The binder covers a surface built from helices and the loops beside them, where a tryptophan, a phenylalanine and several leucines form a hydrophobic patch among charged side chains and exposed backbone. This surface belongs to a DNA-binding protein from Nitrobacteraceae, and the sequence used may be just one of its domains.

Target sequence: MDAATTPLNALPETLAGRLTLGAIARLDPETLLHEHEAAEVLLHSKRTLERWRSLGKGPKAKKIGARRVAYTVGAVLEFAGVAA

Starting nanobody (VHH): EVQLQASGGGLVQAGGSLRLSCAASGRTDIITAMAWFRQAPGKEREFVTAINLISGKTSYTDSVKGRFTISRDNAKNTVYLEMNSLKPEDTAVYYCATRVGGPWKGVTRESEYDYWGQGTQVTVSS

Structure prediction before any mutation:
Amino acid sequence: MDAATTPLNALPETLAGRLTLGAIARLDPETLLHEHEAAEVLLHSKRTLERWRSLGKGPKAKKIGARRVAYTVGAVLEFAGVAA
Amino acid sequence: EVQLQASGGGLVQAGGSLRLSCAASGRTDIITAMAWFRQAPGKEREFVTAINLISGKTSYTDSVKGRFTISRDNAKNTVYLEMNSLKPEDTAVYYCATRVGGPWKGVTRESEYDYWGQGTQVTVSS
Repeated sequence: MDAATTPLNALPETLAGRLTLGAIARLDPETLLHEHEAAEVLLHSKRTLERWRSLGKGPKAKKIGARRVAYTVGAVLEFAGVAA
Repeated sequence: EVQLQASGGGLVQAGGSLRLSCAASGRTDIITAMAWFRQAPGKEREFVTAINLISGKTSYTDSVKGRFTISRDNAKNTVYLEMNSLKPEDTAVYYCATRVGGPWKGVTRESEYDYWGQGTQVTVSS
């Protein structure tokens, strides 16, 4: 049964209510974000990220299951233009 | 998918000012940057300025820094280009363009833009 959602990485509790570009910039660039977390950081909807991906656009995604993707912190920062 | 309407061009004397607008419609939820390019007669189209619709970050080509300002109105899906201290060498057709996705790093490259407006003529007389 592969339909179940698998947690990626637990974010620090101090980030749960303040998931922003600045906040994730302090995390390890390889830290994985759920798609909804990446959407929150980018101030867009999950639906928008899905549309970008269907067009071959958006932050580079990693497949983590048959129908699930994740995004590294590094990929999101690079996409948004804030990576150092 | 995305339609762009540029406006605000015209004839102005050197030292004058103009404000261009670029209104986006359609699937505007997917665009990530808006930019202005310009093409003078006999020249290749060149990057002028862009704004990052995620971060608000801006980029300007050197020849317009301090004279041109790009801004956005998120509620109207519109960007503006305030052009001050205009020079005859600013004479060109100004095109607005948008991109769907793509990293900010490529924002100056014409080939990275997915949708284009028809352009608006700016003529600066001496």

All structures and outcomes here are computed predictions, untested by experiment. Numbering runs sequentially along each chain, not by an antibody scheme. Target residues are labelled as such; all others are the binder's, and CDR1 to CDR3 are its binding loops. Each mutant is made from and compared with the incumbent, the best design so far, and its mutations are kept only if it takes that place.

## Mutant 1

What does Ile30→Trp + Thr32→Trp do in CDR1?

Result: The mutant ranks lower than the starting design. Ile30 makes a backbone hydrogen bond with target Trp52, and Thr32 rests against target Trp52 and Phe79. With both tryptophans, no reliable binding position emerges, possibly because the loop is crowded.

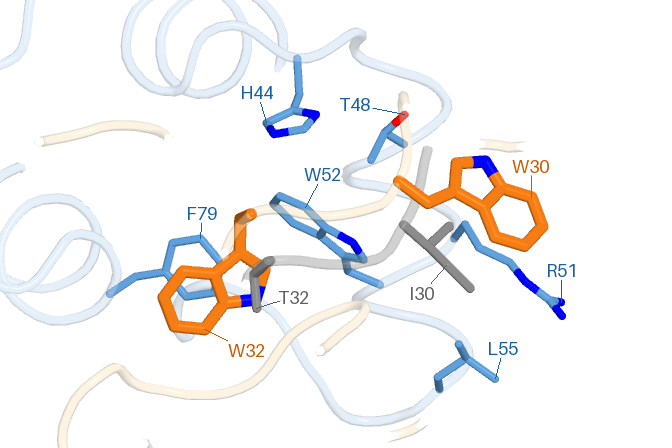
Ile30→Trp + Thr32→Trp near target Trp52 and Phe79, with old side chains gray, new ones orange and target residues blue. Each close-up shows one of several predicted models, with close polar atoms joined by dashes; the text counts only contacts that most of the models share.

## Mutant 2

How does Ile54→Leu + Asp114→Glu fare, in CDR2 and CDR3?

Result: Predicted affinity falls. Ile54 sits against target Leu42 and Phe79, while Asp114 forms a salt bridge with target Lys57. Both mutations preserve chemical character, yet the complex becomes uncertain, suggesting that shape or reach matters at one position or both.

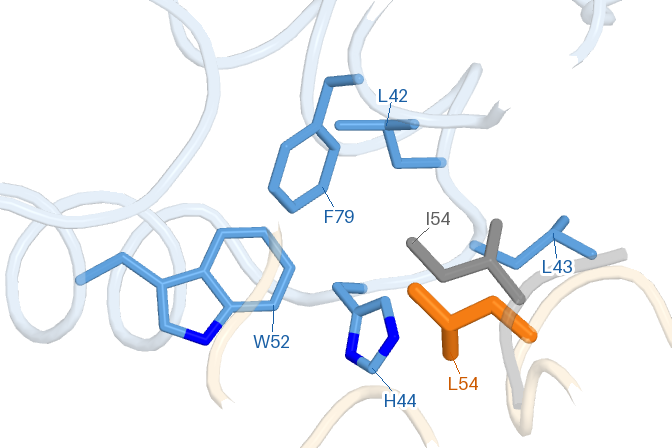
Ile54→Leu, overlaid on the earlier pose, near target Leu42 and Phe79.

## Mutant 3

What follows from Arg27→Val + Pro103→Gln, in CDR1 and CDR3?

Result: The pair scores below the incumbent. Arg27 lies near the similarly positive target Arg51, and Pro103 grazes target Glu78 and Phe79. Valine should remove a repulsion and glutamine may loosen CDR3, but the mutant cannot be placed reliably and neither effect is isolated.

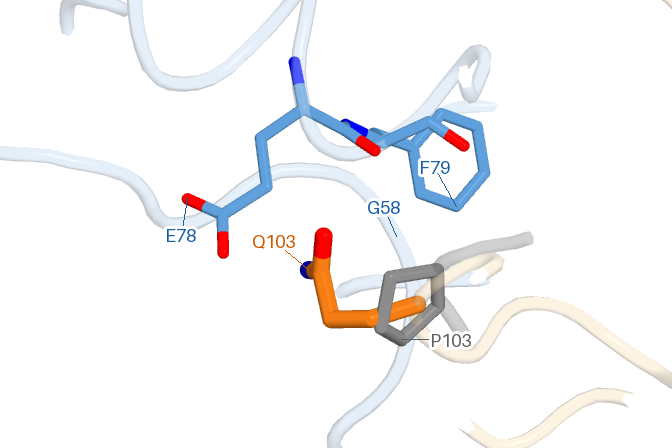
Pro103→Gln beside target Glu78 and Phe79.

## Mutant 4

How does CDR3 respond to Val100→Leu?

Result: The mutant is predicted to bind worse. Val100 makes a backbone hydrogen bond with target Lys57, whereas leucine leaves the docking unresolved. Valine branches close to the backbone, which may help hold the loop in shape.

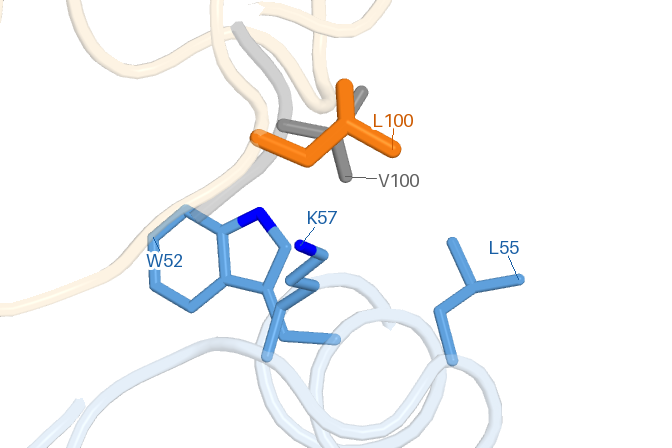
Val100→Leu near target Trp52, Leu55 and Lys57.

## Mutant 5

What about Thr32→Tyr + Pro103→Ser, in CDR1 and CDR3?

Result: This design ranks lower. The small threonine against target Trp52 and Phe79 becomes a large ring, and the proline skimming target Phe79 becomes more flexible. Either could explain why the interface is no longer well defined.

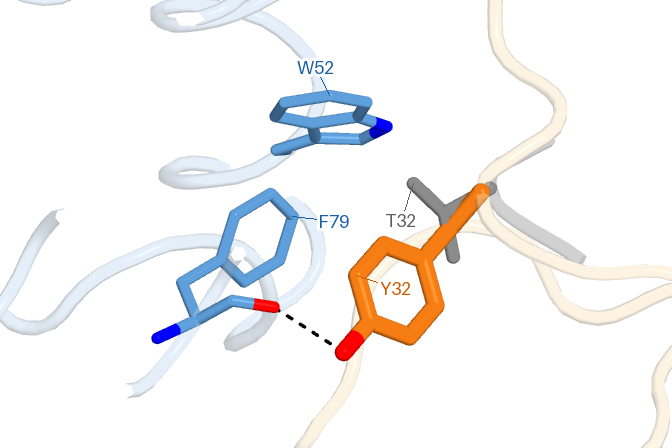
Thr32→Tyr beside target Trp52 and Phe79.

## Mutant 6

What does Ile30→Trp do alone?

Result: Predicted affinity drops. The backbone hydrogen bond with target Trp52 gives way to an uncertain arrangement. This mutation is unfavorable even with Thr32 intact, perhaps because its bulk displaces CDR1.

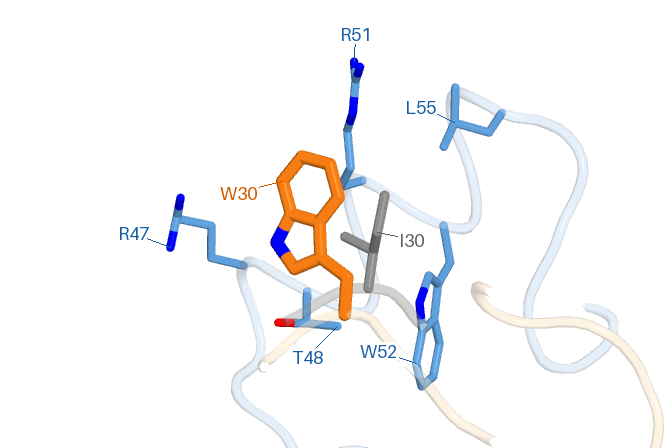
Ile30→Trp near target Thr48, Arg51 and Trp52.

## Mutant 7

Where does Val100→Tyr leave the design?

Result: It scores below the incumbent. As with leucine, there is no dependable complex in which to find the backbone bond with target Lys57. Both replacements are larger than valine and lack its early branch, so either size or loop shape could be responsible.

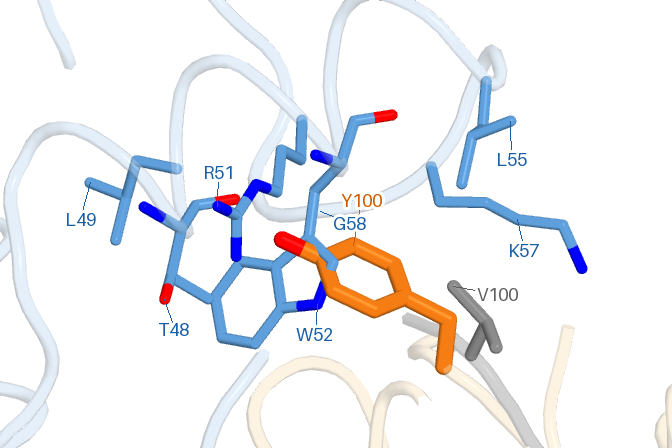
Val100→Tyr, overlaid on the earlier pose, near target Trp52, Leu55 and Lys57.

## Mutant 8

How does Thr32→His compare?

Result: It is predicted to bind worse. Threonine fits against target Trp52 and Phe79, but histidine yields no settled placement. Every mutant with a ring here has lost ground, and this single mutation suggests that space is limited.

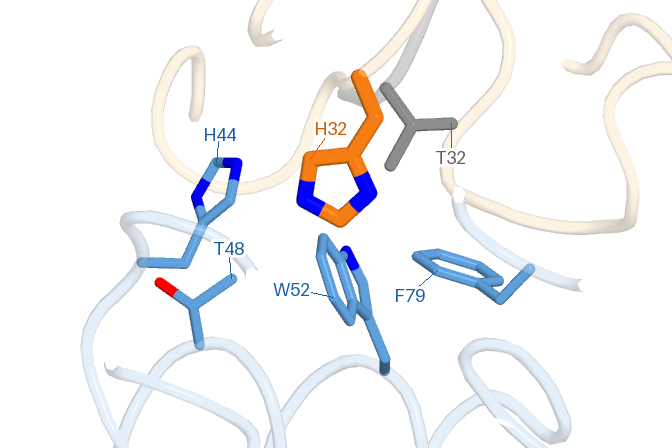
Thr32→His, overlaid on the earlier pose, near target Trp52 and Phe79.

## Mutant 9

What comes of Ile30→Asp + Asn52→Ser, in CDR1 and CDR2?

Result: The mutant ranks higher and becomes the incumbent. Asp30 keeps the backbone bond with target Trp52 and now lies against target Arg51, forming a salt bridge. Ser52 has no stable contact, giving up Asn52's hydrogen bond to the backbone of target Ala80.

Elsewhere, Arg27 settles against target Arg51, Ile31 gains a backbone hydrogen bond with target His44, and Pro103 closes onto target Phe79, while Asp29 loses its bond to target Thr48. Pairing an acid with the positive arginine plausibly explains the gain, though neither mutation is tested alone.

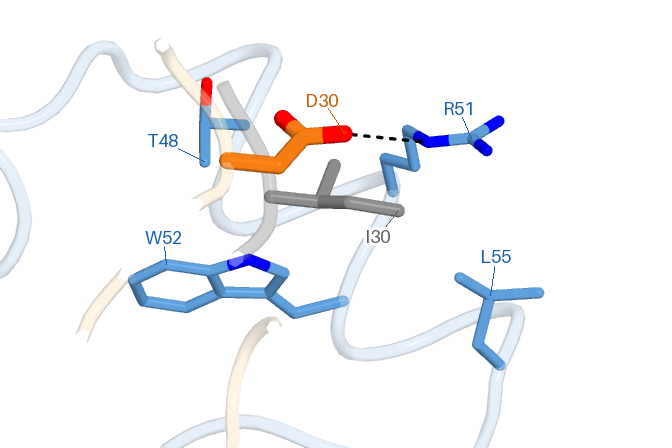
Ile30→Asp near target Thr48, Arg51 and Trp52.

## Mutant 10

How does Arg27→Pro + Ile54→Phe affect the new incumbent?

Result: Predicted affinity falls sharply. Arg27 leans on target Arg51 and Ile54 on target Leu42 and Phe79, but their replacements have no trustworthy contacts. Proline may distort CDR1, phenylalanine may overfill the hydrophobic patch, or both.

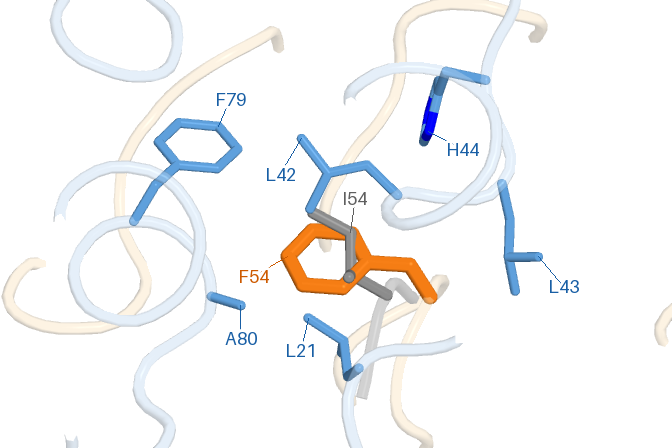
Ile54→Phe near target Leu21, Leu42 and Phe79.

## Mutant 11

What happens with Lys105→Arg in CDR3?

Result: The ranking is about the same, so the incumbent stays. Neither residue holds a steady contact with the target, which fits the indifference to exchanging one positive side chain for another.

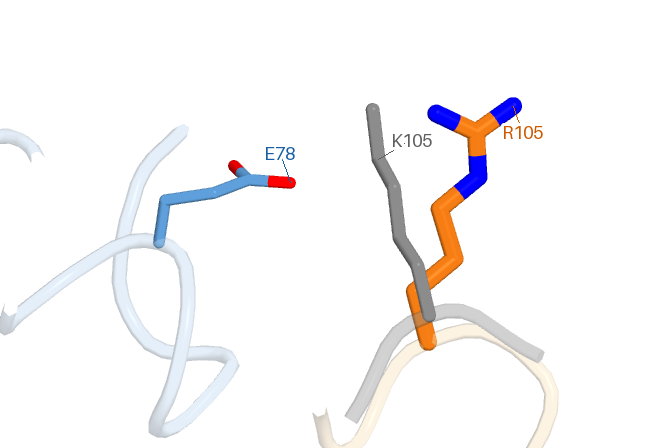
Lys105→Arg with target Glu78.

## Mutant 12

What is the effect of Asp29→Gly in CDR1?

Result: The mutant scores roughly level and is not kept. Position 29 makes a backbone hydrogen bond with target His44, which glycine preserves, so the aspartate side chain seems dispensable. Asp30 gains a hydrogen bond to target Thr48 without a clear net benefit.

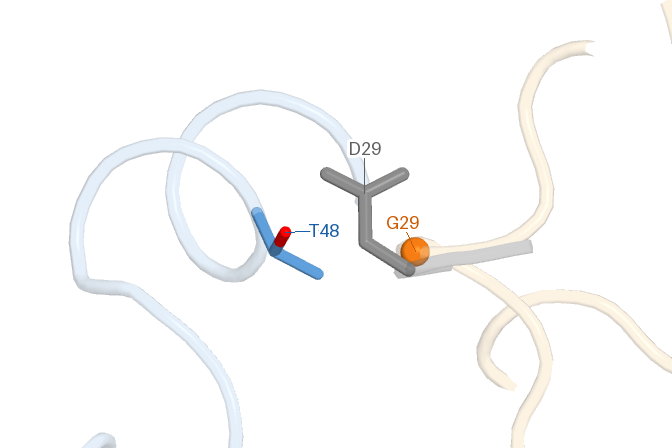
Asp29→Gly with target Thr48.

## Mutant 13

How does Pro103→Ile fare?

Result: It ranks far lower. Proline nestles against target Phe79 in the incumbent, whereas isoleucine leaves the binder's position in doubt. Since both are hydrophobic, proline's compact ring or its restraint on the backbone is probably what counts.

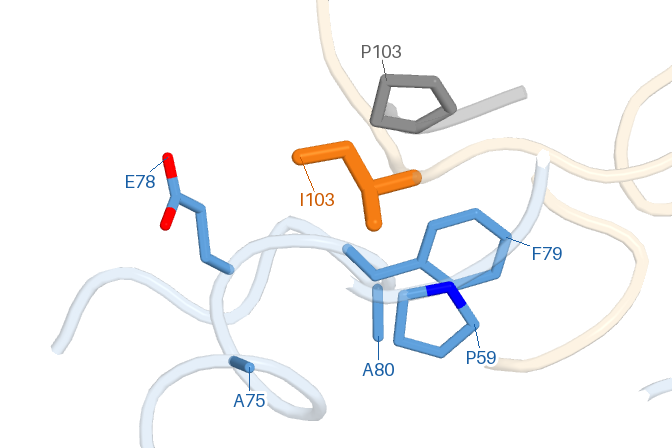
Pro103→Ile, overlaid on the earlier pose, near target Glu78 and Phe79.

## Mutant 14

What does Lys105→Ala do?

Result: Predicted affinity is essentially unchanged, and lysine stays. Alanine, like lysine, has no lasting contact with the target. In this incumbent, neither the charge nor the length of the side chain appears to matter much.

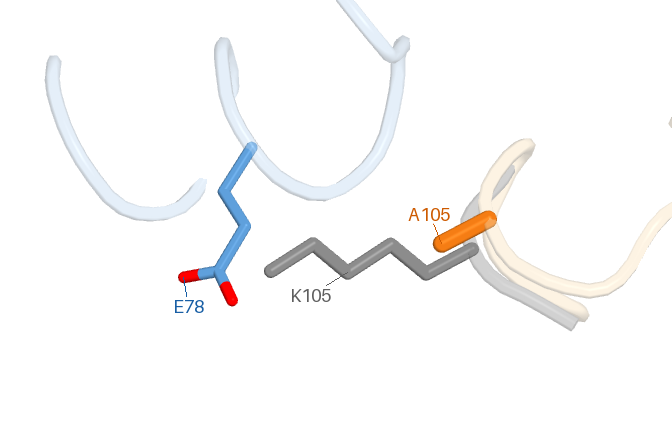
Lys105→Ala with target Glu78.

## Mutant 15

How does CDR2 respond to Ile54→Tyr?

Result: The mutant is predicted to bind much worse. Isoleucine's fit against target Leu42 and Phe79 is replaced by no convincing arrangement. Together with the paired leucine and phenylalanine mutations, this suggests that the patch suits isoleucine's particular shape.

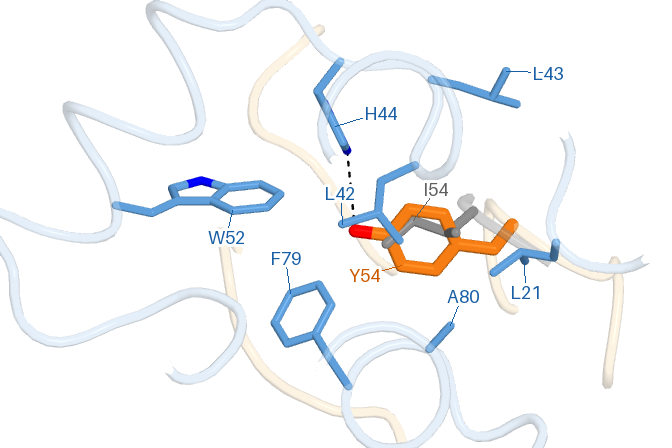
Ile54→Tyr near target Leu42, His44 and Phe79.

## Mutant 16

Where does Asp29→Glu leave the design?

Result: It scores above the incumbent and replaces it. Glu29 retains the backbone bond with target His44 and adds a salt bridge to target Arg51, while Asp30 gains packing and a hydrogen bond with target Thr48. The extra methylene probably lets the acid reach the arginine, which would also explain why removing the shorter aspartate side chain makes little difference.

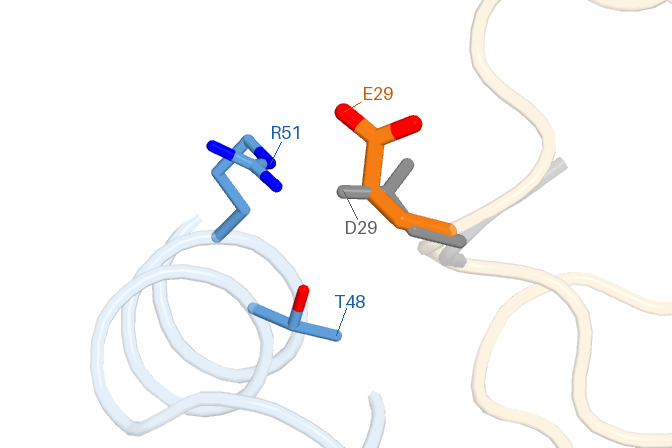
Asp29→Glu near target Thr48 and Arg51.

## Mutant 17

What follows from Gly102→Trp + Trp104→Met in CDR3?

Result: Predicted affinity falls steeply. Gly102 brushes target Phe79, while Trp104 bonds backbone to backbone with that residue and covers target Gly81. The mutant has no clear docking position; added bulk at 102 and the lost ring at 104 are both possible causes.

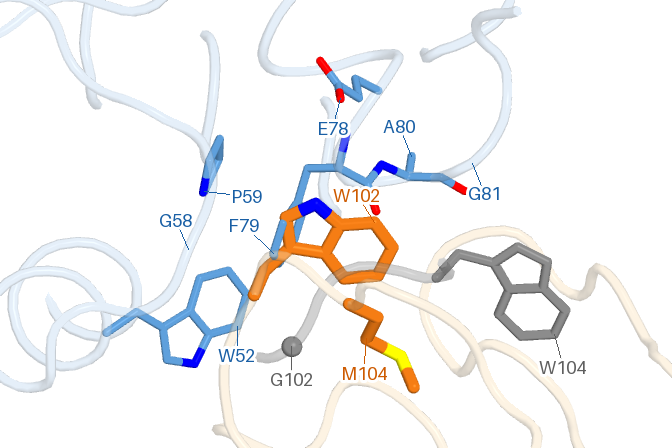
Gly102→Trp + Trp104→Met, overlaid on the earlier pose, near target Phe79 and Gly81.

## Mutant 18

What about Gly101→Trp in the same loop?

Result: The design scores far below the incumbent. Gly101 shares a main-chain hydrogen bond with target Gly58, and with tryptophan the complex cannot be modelled reliably. Such a close approach of backbones probably leaves no room for a large side chain.

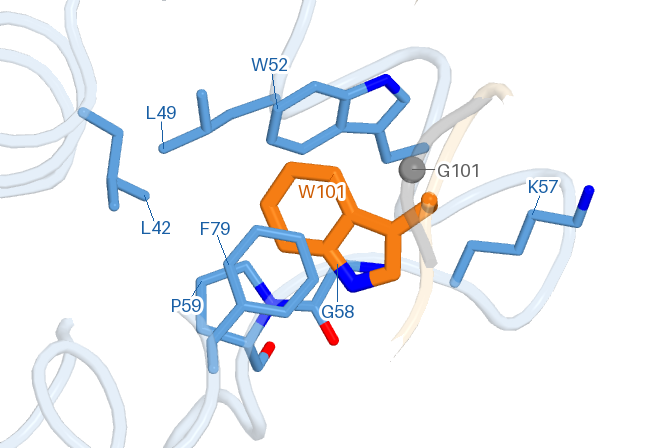
Gly101→Trp, overlaid on the earlier pose, near target Trp52, Gly58 and Phe79.

## Mutant 19

How does Arg99→Leu in CDR3 compare?

Result: Predicted affinity rises, and the mutation is kept. Neither arginine nor leucine touches the target consistently, so direct contacts do not explain the gain. Lys105 does acquire a salt bridge with target Glu78, which may reflect an indirect adjustment of the loop.

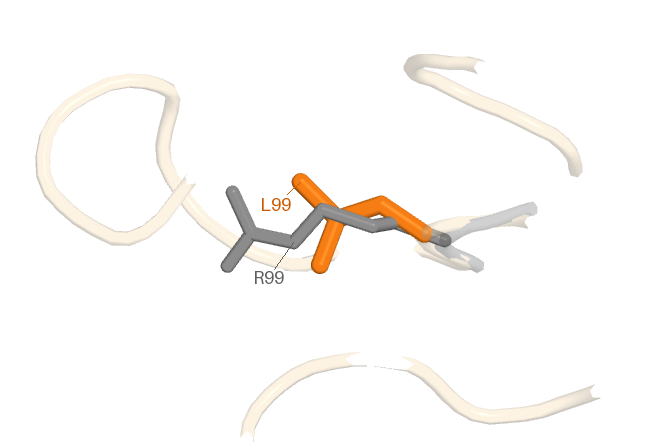
Arg99→Leu, with no target residue close enough to be drawn.

## The resulting design

The best design carries Asp29→Glu + Ile30→Asp + Asn52→Ser + Arg99→Leu. It ranks far higher than the start, and its interface is predicted with confidence.

Final sequence: EVQLQASGGGLVQAGGSLRLSCAASGRTEDITAMAWFRQAPGKEREFVTAISLISGKTSYTDSVKGRFTISRDNAKNTVYLEMNSLKPEDTAVYYCATLVGGPWKGVTRESEYDYWGQGTQVTVSS

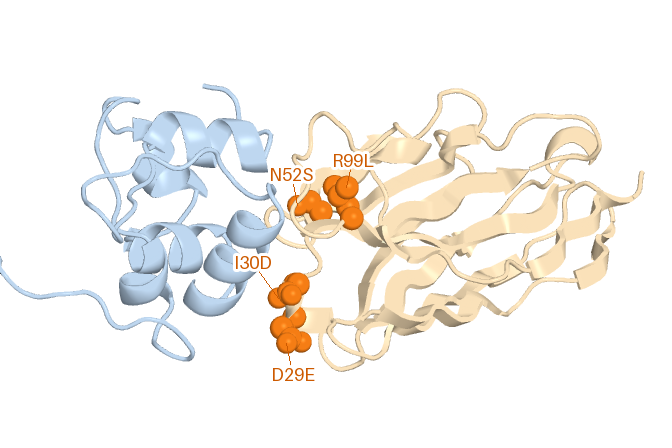
The whole final complex, with the target pale blue, the binder pale orange and side chains that differ from the start as orange spheres.

## What does this target want from a binder?

The predictions favor acidic CDR1 side chains facing target Arg51: glutamate at 29 for its reach, and aspartate at 30, although the latter is tested only alongside Ser52. On the hydrophobic patch around target Leu42, Trp52 and Phe79, they favor the modestly sized Thr32, Ile54 and Pro103.

In CDR3, they favor preserving Val100, Gly101 and Trp104, which make backbone hydrogen bonds with target Lys57, Gly58 and Phe79, and they prefer leucine to arginine at 99. Asp114 pairs with target Lys57 and Lys105 with target Glu78, though Lys105 is replaceable before Leu99 arrives and is not retested afterward.

Above all, the predictions argue against added bulk: every mutant introducing an aromatic ring at 30, 32, 54, 100, 101 or 102 ranks lower. They favor matching the target's charges while keeping the close fit of the loops.